# Reading a Binder Interface on a Fungal DUF7136 Domain

The target is a DUF7136 domain-containing protein from the fungal family Aspergillaceae; the sequence shown may be only one domain of it.

Target sequence: MGTSIHASSVLEVDLVFPRNKTYALTEWLPVVFAFQNPECAKHLNPDISYNIWNLDDKDNSLTRSHDLRQANWSSHDPYFAHEFFSTFSAEGPWKLDWTLSWQSCDEYTFENNPLTADMIRNTSTWSTWFTIQDSAPKVDLVADTANKTCPGQYGVAINVTDKTMQVPMRVNWSGGEYTNDTCAVVASATPRPIPGPCRVDIDSTIVATRSAAS

The site studied here is a face of strands edged by loops. The strands present Trp53, Pro93, Trp94, Lys95 and the stretch from Ser127 to Thr131. The loops add Asn20, Lys21, Thr22, Leu55, Asp56, Gly92, Gln133, Pro151, Gly152 and Tyr154. It is a surface of aromatic rings with a few charges among them.

The binder is a 73-residue helical miniprotein, and its second helix makes most of the contacts.

Starting binder: MTLERVQKFDIENPIFKDYLLFVVQNVEEGNDDTLKTVLEMVKKKPKLYKFIKDFYMKYKDELDNEVLKEFFE

Predicted starting complex, target first:
């Protein structure tokens, strides 16, 4: 008589660029997040939001969210969420505050009390800095991310089990919030995985996307 | 911890706090090139310069950074 144990996999989300370095003034500055093991994200409804602002001029700021509702998590590993911005024309130190949000099943409540069920909602928030100075080297996204060591970078690691559950219709309807039809169960008590920052290499395809966008 | 020292330091200005945190982060990460660049920006702002210098002088034994030492001493 065998007992099944749910397998788990680690989803890791990292800010890959910018790193805490000094960059030249540039027409376009990339912001790049990487999802390692991105198949694990498909039932978590993840959301990335961030705010970037100049320490010398707080009104010189940008707030952005990545719309990941249409992401094809099986298309690439790692999966990159990125955007290029033309608004970083001022020198000085800049701060980037980012938040990852995700939803998971409340396994006990879904099974035992579905009329009161709701999703478990989680967040993780991190900060990094970078500096703009016109005399610095120009941004080279491929070369600047090729270094396998980058102190001060932190990732978010989520232990996702292979158990999924159907989200009750009531949950989708009553809150007005977007939820997937299926949610994943996240491991509640495990040793935290150690993120592997700077293990992600950005390929030239992201650089070509910038050229097409301009 | 150096972050604990920032929390205990007399800080009325949230911009000055963010600058100090940035300086401390670069010290802890050993990012001396960025630290030099930021300190040149600090030098242009006399009130900020005094604020960062006061923190450095109070905690210099814990910070133990050659860039800060050369800059303030």
């Amino acid at each position: 008589m065998g007992t099944s144990i749910h397998a788990s996999s680690v989803l890791e989300v990292d800010l890959v660029f910018p790193r805490n370095k000094t960059y030249a003034l540039t027409e376009w500055l990339p912001v790049v997040f990487a999802f390692q093991n991105p198949e694990c994200a498909k039932h978590l409804n993840p959301d990335i939001s961030y705010n970037i602002w100049n320490l010398d001029d707080k009104d010189n700021s940008l707030t952005r969210s990545h719309d990941l509702r249409q992401a094809n998590w099986s298309s690439h590993d790692p999966y990159f969420a990125h955007e290029f911005f033309s608004t970083f024309s001022a020198e000085g130190p800049w701060k980037l505050d980012w938040t990852l949000s995700w939803q998971s099943c409340d396994e006990y409540t879904f099974e035992n009390n579905p009329l009161t069920a709701d999703m478990i909602r989680n967040t993780s928030t991190w900060s990094t800095w970078f500096t703009i100075q016109d005399s610095a080297p120009k941004v080279d996204l491929v070369a600047d991310t090729a270094n396998k060591t980058c102190p001060g970078q932190y990732g978010v690691a989520i232990n996702v089990t292979d158990k999924t559950m159907q989200v009750p219709m009531r949950v989708n309807w009553s809150g007005g919030e977007y939820t997937n039809d299926t949610c994943a169960v996240v491991a509640s008590a495990t040793p935290r995985p150690i993120p592997g920052p700077c293990r992600v290499d950005i390929d030239s395809t992201i650089v070509a996307t910038r050229s097409a966008a301009s | 911890m150096t972050l604990e020292r920032v929390q205990k330091f007399d800080i009325e200005n949230p911009i000055f706090k963010d600058y100090l945190l940035f300086v401390v982060q670069n010290v802890e990460e050993g990012n001396d090139d960025t630290l030099k660049t930021v300190l040149e920006m600090v030098k242009k702002k006399p009130k900020l310069y005094k604020f960062i210098k006061d923190f450095y002088m109070k905690y210099k034994d814990e910070l133990d950074n050659e860039v800060l030492k050369e800059f303030f001493e």

Structures and outcomes alike are computed, so treat each effect below as a plausible prediction that no experiment has checked. Each mutant is built on the current lead, which at first is the starting design.

## Helix 2, the loop lysine and the outer positions

Tyrosine 19 of the binder, in helix 2, lies against the target's Leu55, Asp56 and Pro93 and hydrogen-bonds to Asp56. Glutamine 25, further along, rests on Trp129. What happens with tyrosine 19 to phenylalanine and glutamine 25 to leucine together? The mutant is disfavored by the calculation, and the lead stays. Neither new side chain gets a placement the model trusts. Phenylalanine keeps the ring but has no hydroxyl for Asp56, a likely part of the loss, though the pair can't be separated.

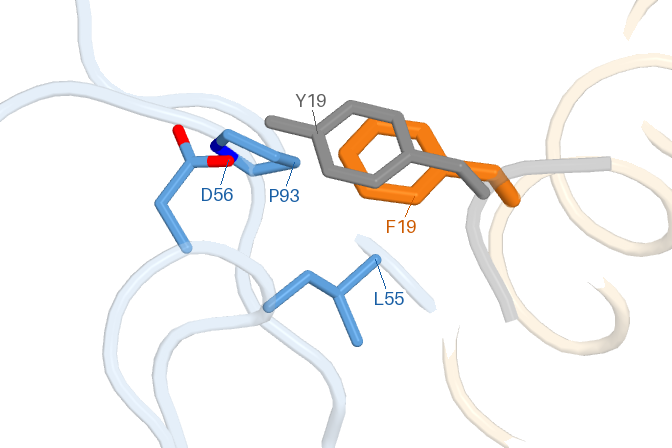
Tyrosine 19 to phenylalanine near target Leu55, Asp56 and Pro93, with the old side chain gray, the new one orange and the target's residues blue. Each close-up shows one of several predicted models, with close polar atoms joined by dashes; the discussion ignores those that don't recur across predictions.

Phenylalanine 22 sits on the target's Pro93 and Trp129, while lysine 45, in a loop, forms a salt bridge with Asp56. Would phenylalanine 22 to arginine and lysine 45 to glutamine be tolerated? This mutant is inferior by the score and is dropped, again without a reliable placement for either residue. Arginine puts charge where a greasy ring was, and glutamine cannot form a salt bridge; either could contribute.

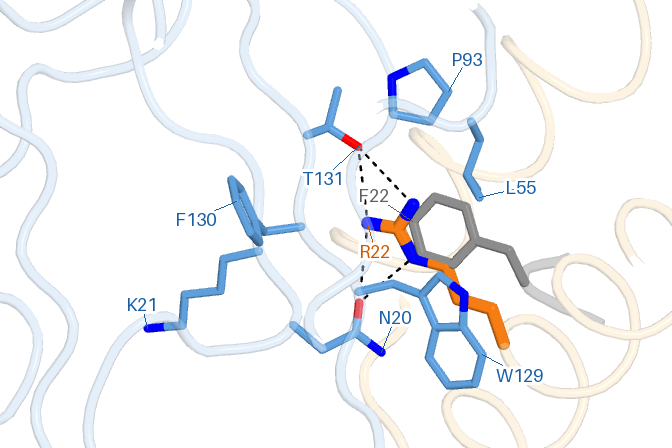
Phenylalanine 22 to arginine, with target residues including Pro93, Trp129 and Phe130.

Isoleucine 52, in helix 4, has no steady contact with the target. Does isoleucine 52 to valine matter? It scores level with the current lead, which is kept. Valine touches nothing on the target either, and the swap is between two similar greasy side chains.

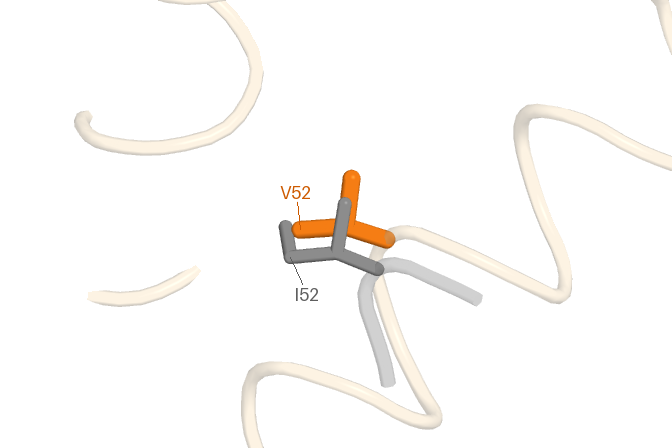
Isoleucine 52 to valine, with no target residue close enough to draw.

Now take lysine 45 alone, the partner of the target's Asp56, and make lysine 45 to phenylalanine. Can a ring do the job of a charge? The mutation is expected to hurt, so the lysine remains. The model offers no dependable position for the phenylalanine, which has no positive charge to pair with Asp56.

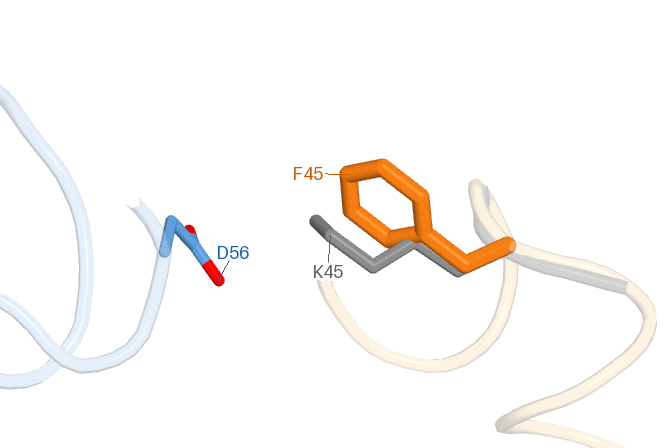
Lysine 45 to phenylalanine laid onto the earlier design's pose, beside target Asp56.

Asparagine 13 is in a loop before helix 2, without lasting target contact. What does a new negative charge do there, with asparagine 13 to aspartate? The calculation neither favors nor disfavors it, and the lead is unchanged. Aspartate also stays clear of the target, which fits the flat result.

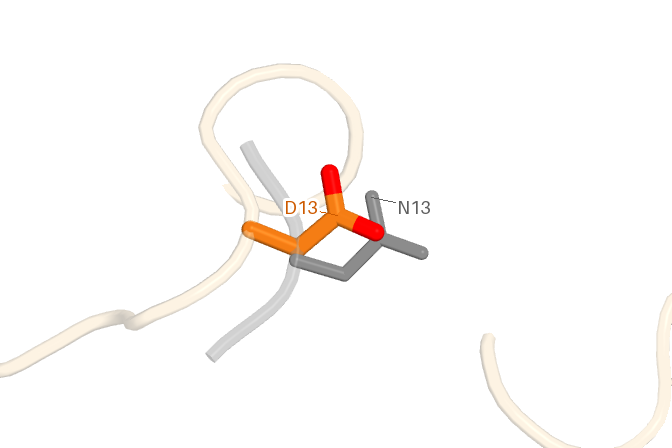
Asparagine 13 to aspartate, with no target residue close enough to draw.

## The acidic position and its neighbors

Aspartate 18 of helix 2 touches the target's Trp53 and Leu55 and forms a salt bridge with Lys95. Phenylalanine 9, in a loop, has no steady contact. What might aspartate 18 to glutamate, combined with phenylalanine 9 to methionine, change? The mutant is strongly favored by the calculation and becomes the current lead, carrying both mutations. Glutamate keeps the salt bridge and the old contacts and also lies along Lys95. Its longer side chain may explain part of the gain, but methionine 9, still out of contact, could matter too.

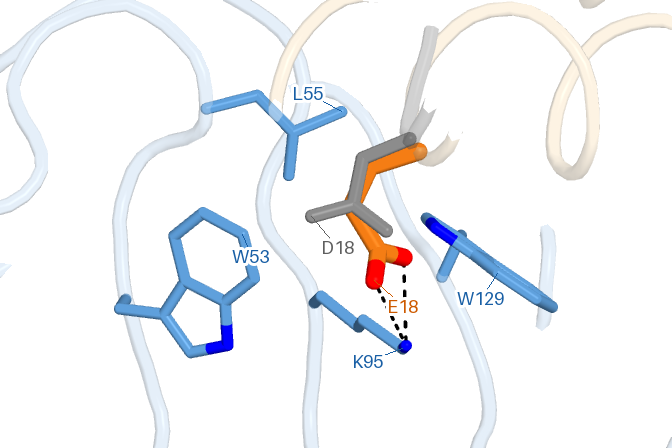
Aspartate 18 to glutamate, with target Trp53, Leu55, Lys95 and Trp129.

Glutamate 18 now holds Lys95, and tyrosine 19 still meets Leu55 and Pro93 and hydrogen-bonds to Asp56. Suppose glutamate 18 becomes methionine and tyrosine 19 becomes arginine: is the helix still at home? It scores far below the current lead, and both changes are discarded. Neither residue can be placed with confidence. Methionine has no charge for Lys95, and arginine lacks tyrosine's ring; the two effects are not separated here.

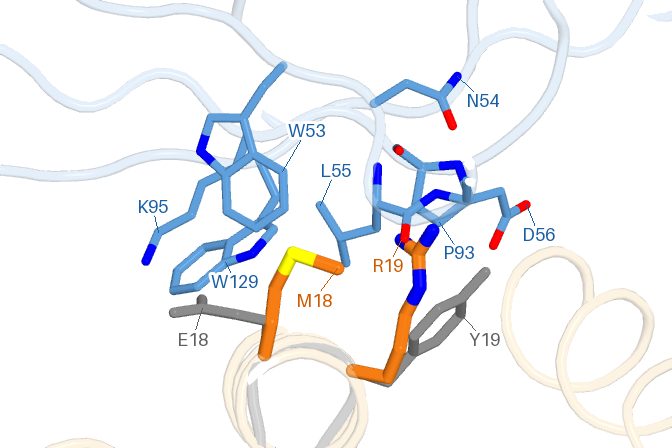
Glutamate 18 to methionine and tyrosine 19 to arginine laid onto the earlier design's pose, with target residues including Trp53, Asp56, Pro93 and Lys95.

Lysine 58, in helix 4, has no steady contact with the target. Does reversing its charge, lysine 58 to glutamate, register? The score barely moves, and the lead keeps its lysine. The new side chain makes no steady contact either, so the interface gives little reason for a change.

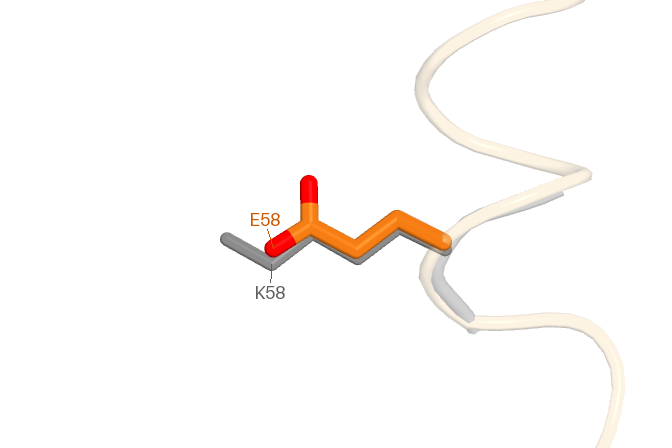
Lysine 58 to glutamate, with no target residue close enough to draw.

Further down helix 2, glutamine 25 rests on the target's Trp129. Glutamate 29 touches Pro151 and Gly152 and hydrogen-bonds to Asn20 and to the backbone of Gly152. What if glutamine 25 turns to lysine and glutamate 29 to tyrosine? The mutant is neither superior nor inferior by the score, and it is not adopted. Lysine 25 keeps Trp129 and gains Gly152, including a hydrogen bond to its backbone, while tyrosine 29 keeps its packing but loses its hydrogen bonds. Those gains and losses may roughly cancel.

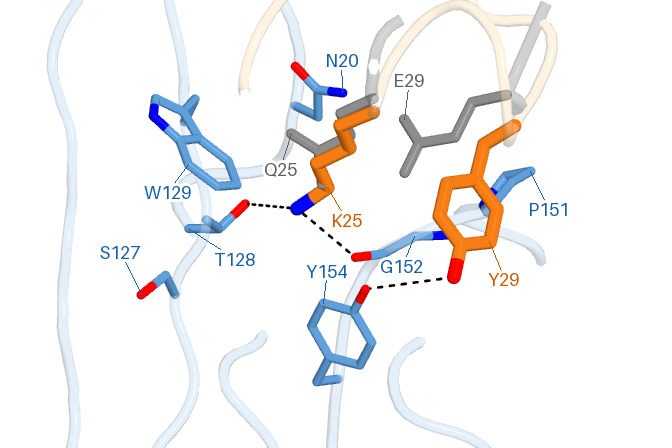
Glutamine 25 to lysine and glutamate 29 to tyrosine, with target residues including Asn20, Trp129, Pro151 and Gly152.

Tyrosine 19 returns, this time alone, as tyrosine 19 to leucine. Is a greasy side chain enough against Leu55 and Pro93, without the hydrogen bond to Asp56? By a wide margin, the mutation is expected to hurt, and tyrosine stays. The leucine has no trustworthy placement; it lacks both the ring and the hydroxyl.

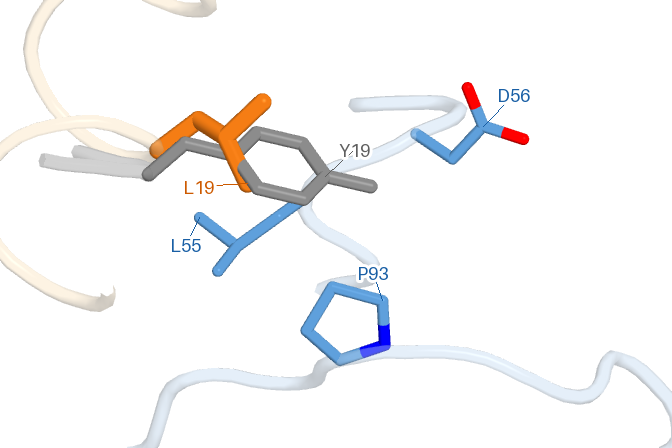
Tyrosine 19 to leucine, with target Leu55, Asp56 and Pro93.

Methionine 41, in helix 3, covers the target's Gly92 and Pro93, and lysine 45 still pairs with Asp56. How do methionine 41 to leucine and lysine 45 to tyrosine fare together? The mutant is heavily disfavored by the calculation, and neither mutation is kept. The model cannot settle either side chain. Losing the lysine's charge is a likely contributor, but the leucine's share is unknown.

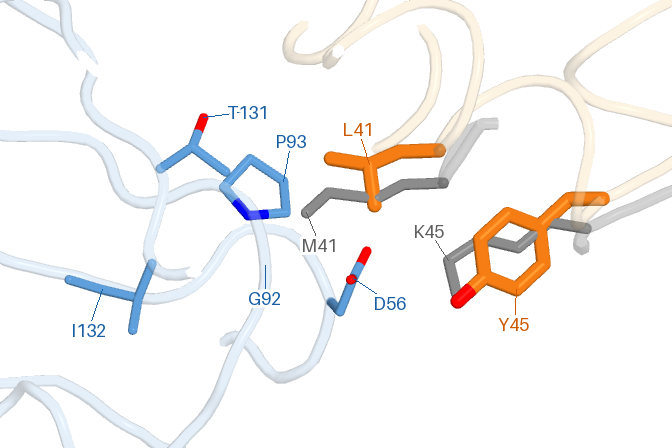
Methionine 41 to leucine and lysine 45 to tyrosine, with target residues including Asp56, Gly92 and Pro93.

## Along helix 2, from its start to its far end

Isoleucine 15, near the start of helix 2, packs against the target's Trp53. What follows from isoleucine 15 to glutamine, which trades grease for polarity? It is superior by the score, a plain improvement, and glutamine 15 joins the current lead. The new side chain hydrogen-bonds to Asp56 and to the backbone of Leu55. A polar group probably suits these polar partners better, even though some packing on Lys95 and Trp129 is lost nearby.

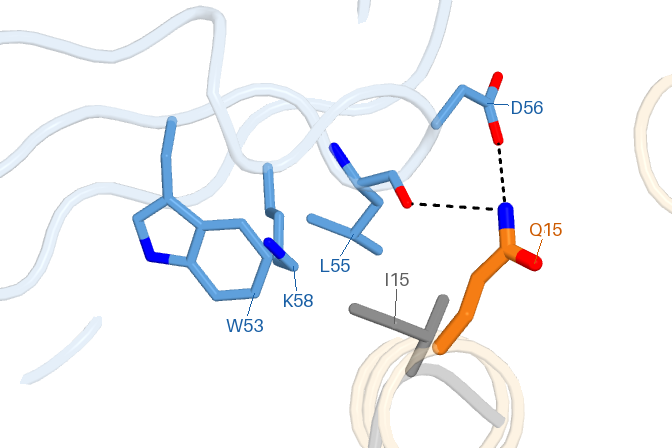
Isoleucine 15 to glutamine, with target Trp53, Leu55, Asp56 and Lys58.

Leucine 21 only grazes the target's Lys95 and Trp129. Could leucine 21 to phenylalanine make more of that tryptophan? The mutant scores far below the current lead, so leucine remains. The phenylalanine does pack on Trp129, yet leucine 3 loses its own contact there, and glutamate 29 loses its hydrogen bond to Asn20 and its contact with Pro151. The bulkier ring may disturb its surroundings.

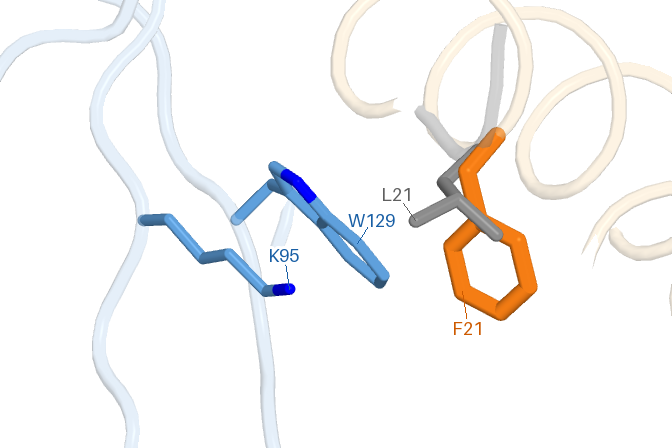
Leucine 21 to phenylalanine, with target Lys95 and Trp129.

Asparagine 26 hydrogen-bonds to the target's Asn20. Can the shorter threonine serve, as asparagine 26 to threonine? The mutation is expected to help, and by a large amount; threonine 26 enters the current lead. It makes the same hydrogen bond, so its own contacts do not explain the gain. Elsewhere, leucine 3 reaches Tyr154, and glutamate 18 packs on Lys95 again and bonds through its backbone to Trp129, while glutamate 29 loses some contacts.

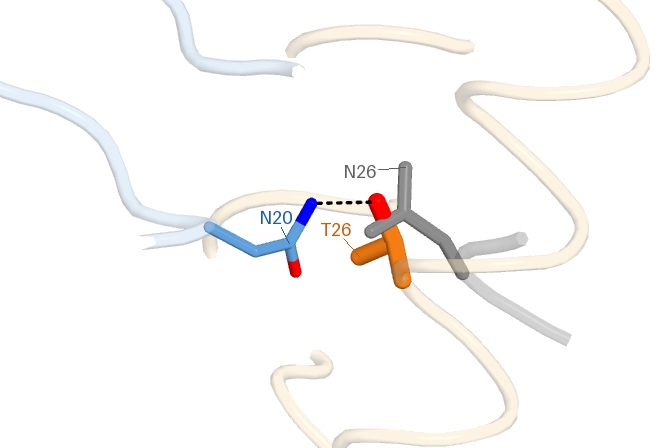
Asparagine 26 to threonine, with target Asn20.

Glutamate 18 now touches Trp53, Leu55 and Lys95, keeps its salt bridge with Lys95, and hydrogen-bonds to Trp129 through both side chain and backbone. Is the charge needed, or would glutamate 18 to valine do? The calculation disfavors valine strongly, and glutamate stays. Valine packs on all four of those target residues and keeps the backbone bond, but the salt bridge and side-chain hydrogen bond are gone. Packing alone apparently does not make up for them.

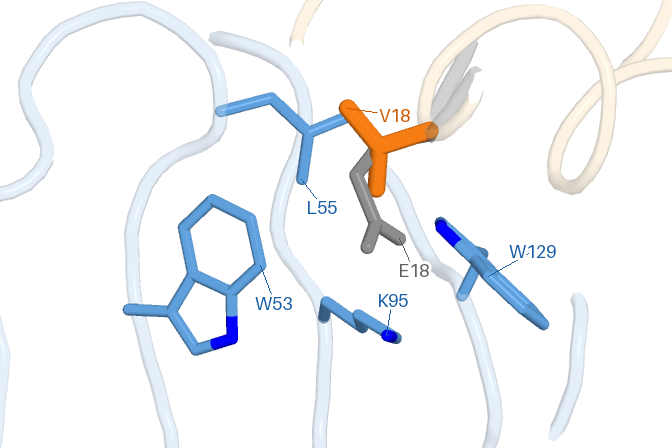
Glutamate 18 to valine, with target Trp53, Leu55, Lys95 and Trp129.

Tyrosine 19 and lysine 45 both reach the target's Asp56, and tyrosine also covers Leu55 and Pro93. What remains after tyrosine 19 to alanine and lysine 45 to proline? The mutant is far inferior by the score, and the lead is untouched. Neither replacement is placed reliably. Alanine has no ring or hydroxyl and proline no charge, so both may contribute.

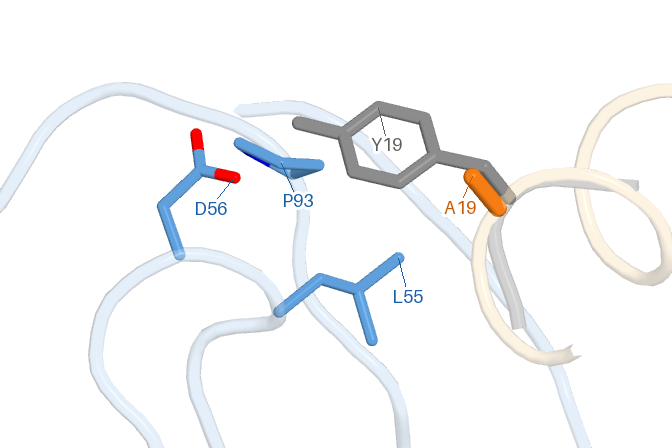
Tyrosine 19 to alanine laid onto the earlier design's pose, with target Leu55, Asp56 and Pro93.

Glutamate 29, near the end of helix 2, now rests on the target's Asn20. Does glutamate 29 to proline fit there? It scores far below the current lead and is rejected. The proline has no steady target contact, and the whole pose differs. Proline fits poorly within a helix, which may be the cause.

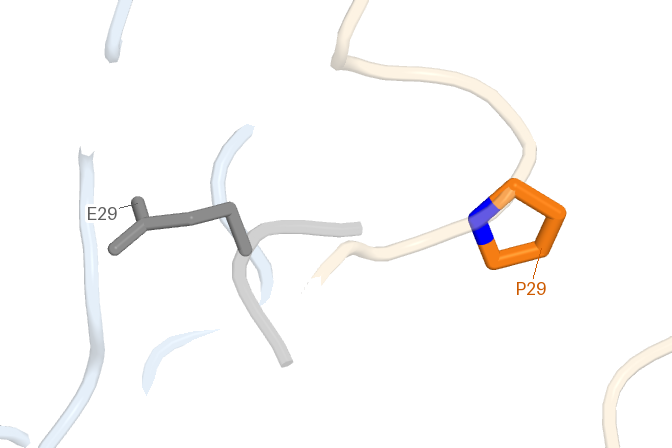
Glutamate 29 to proline, with the old binder laid onto the new pose and no target residue close enough to draw.

## The finished interface

The best design overall is the lead that carries methionine 9, glutamine 15, glutamate 18 and threonine 26. It scores far above the starting design, and its predicted interface is confident.

Final binder: MTLERVQKMDIENPQFKEYLLFVVQTVEEGNDDTLKTVLEMVKKKPKLYKFIKDFYMKYKDELDNEVLKEFFE

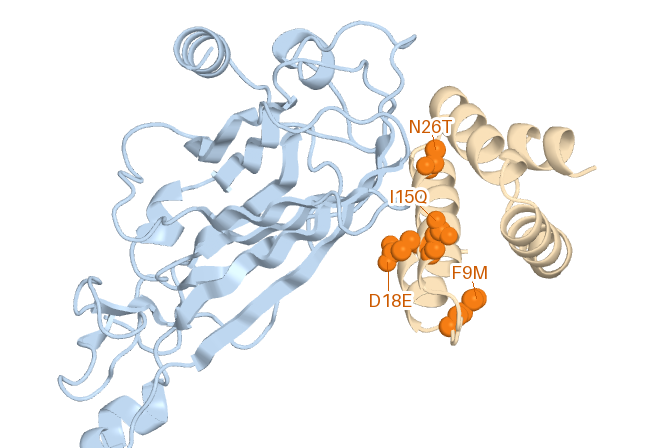
The whole final complex, with the target pale blue, the binder pale orange and the side chains that differ from the start as orange spheres.

## What this target wants from a binder

The predictions favor a helix 2 that mixes rings, charge and polar groups. Position 18 wants an acid for the target's Lys95, with glutamate apparently better than aspartate; valine fails there despite good packing. Position 19 wants tyrosine, ring and hydroxyl together, beside Leu55, Pro93 and Asp56: leucine alone fares badly, and phenylalanine, arginine and alanine do no better in paired mutants. Position 15 favors glutamine, which bonds around Leu55 and Asp56.

Position 45 wants lysine's positive charge opposite Asp56; phenylalanine alone costs the design, and every paired replacement also loses. Position 22 probably wants a greasy ring over Pro93 and Trp129, though arginine was tried only alongside another change. Methionine 41 is best left alone, with the same doubt.

Position 21 favors leucine over bulkier phenylalanine, and position 26 threonine over asparagine, for reasons the contacts only partly show. Avoid proline at position 29. Positions 13, 52 and 58, away from the target, seem to offer little to gain or lose from the changes tried.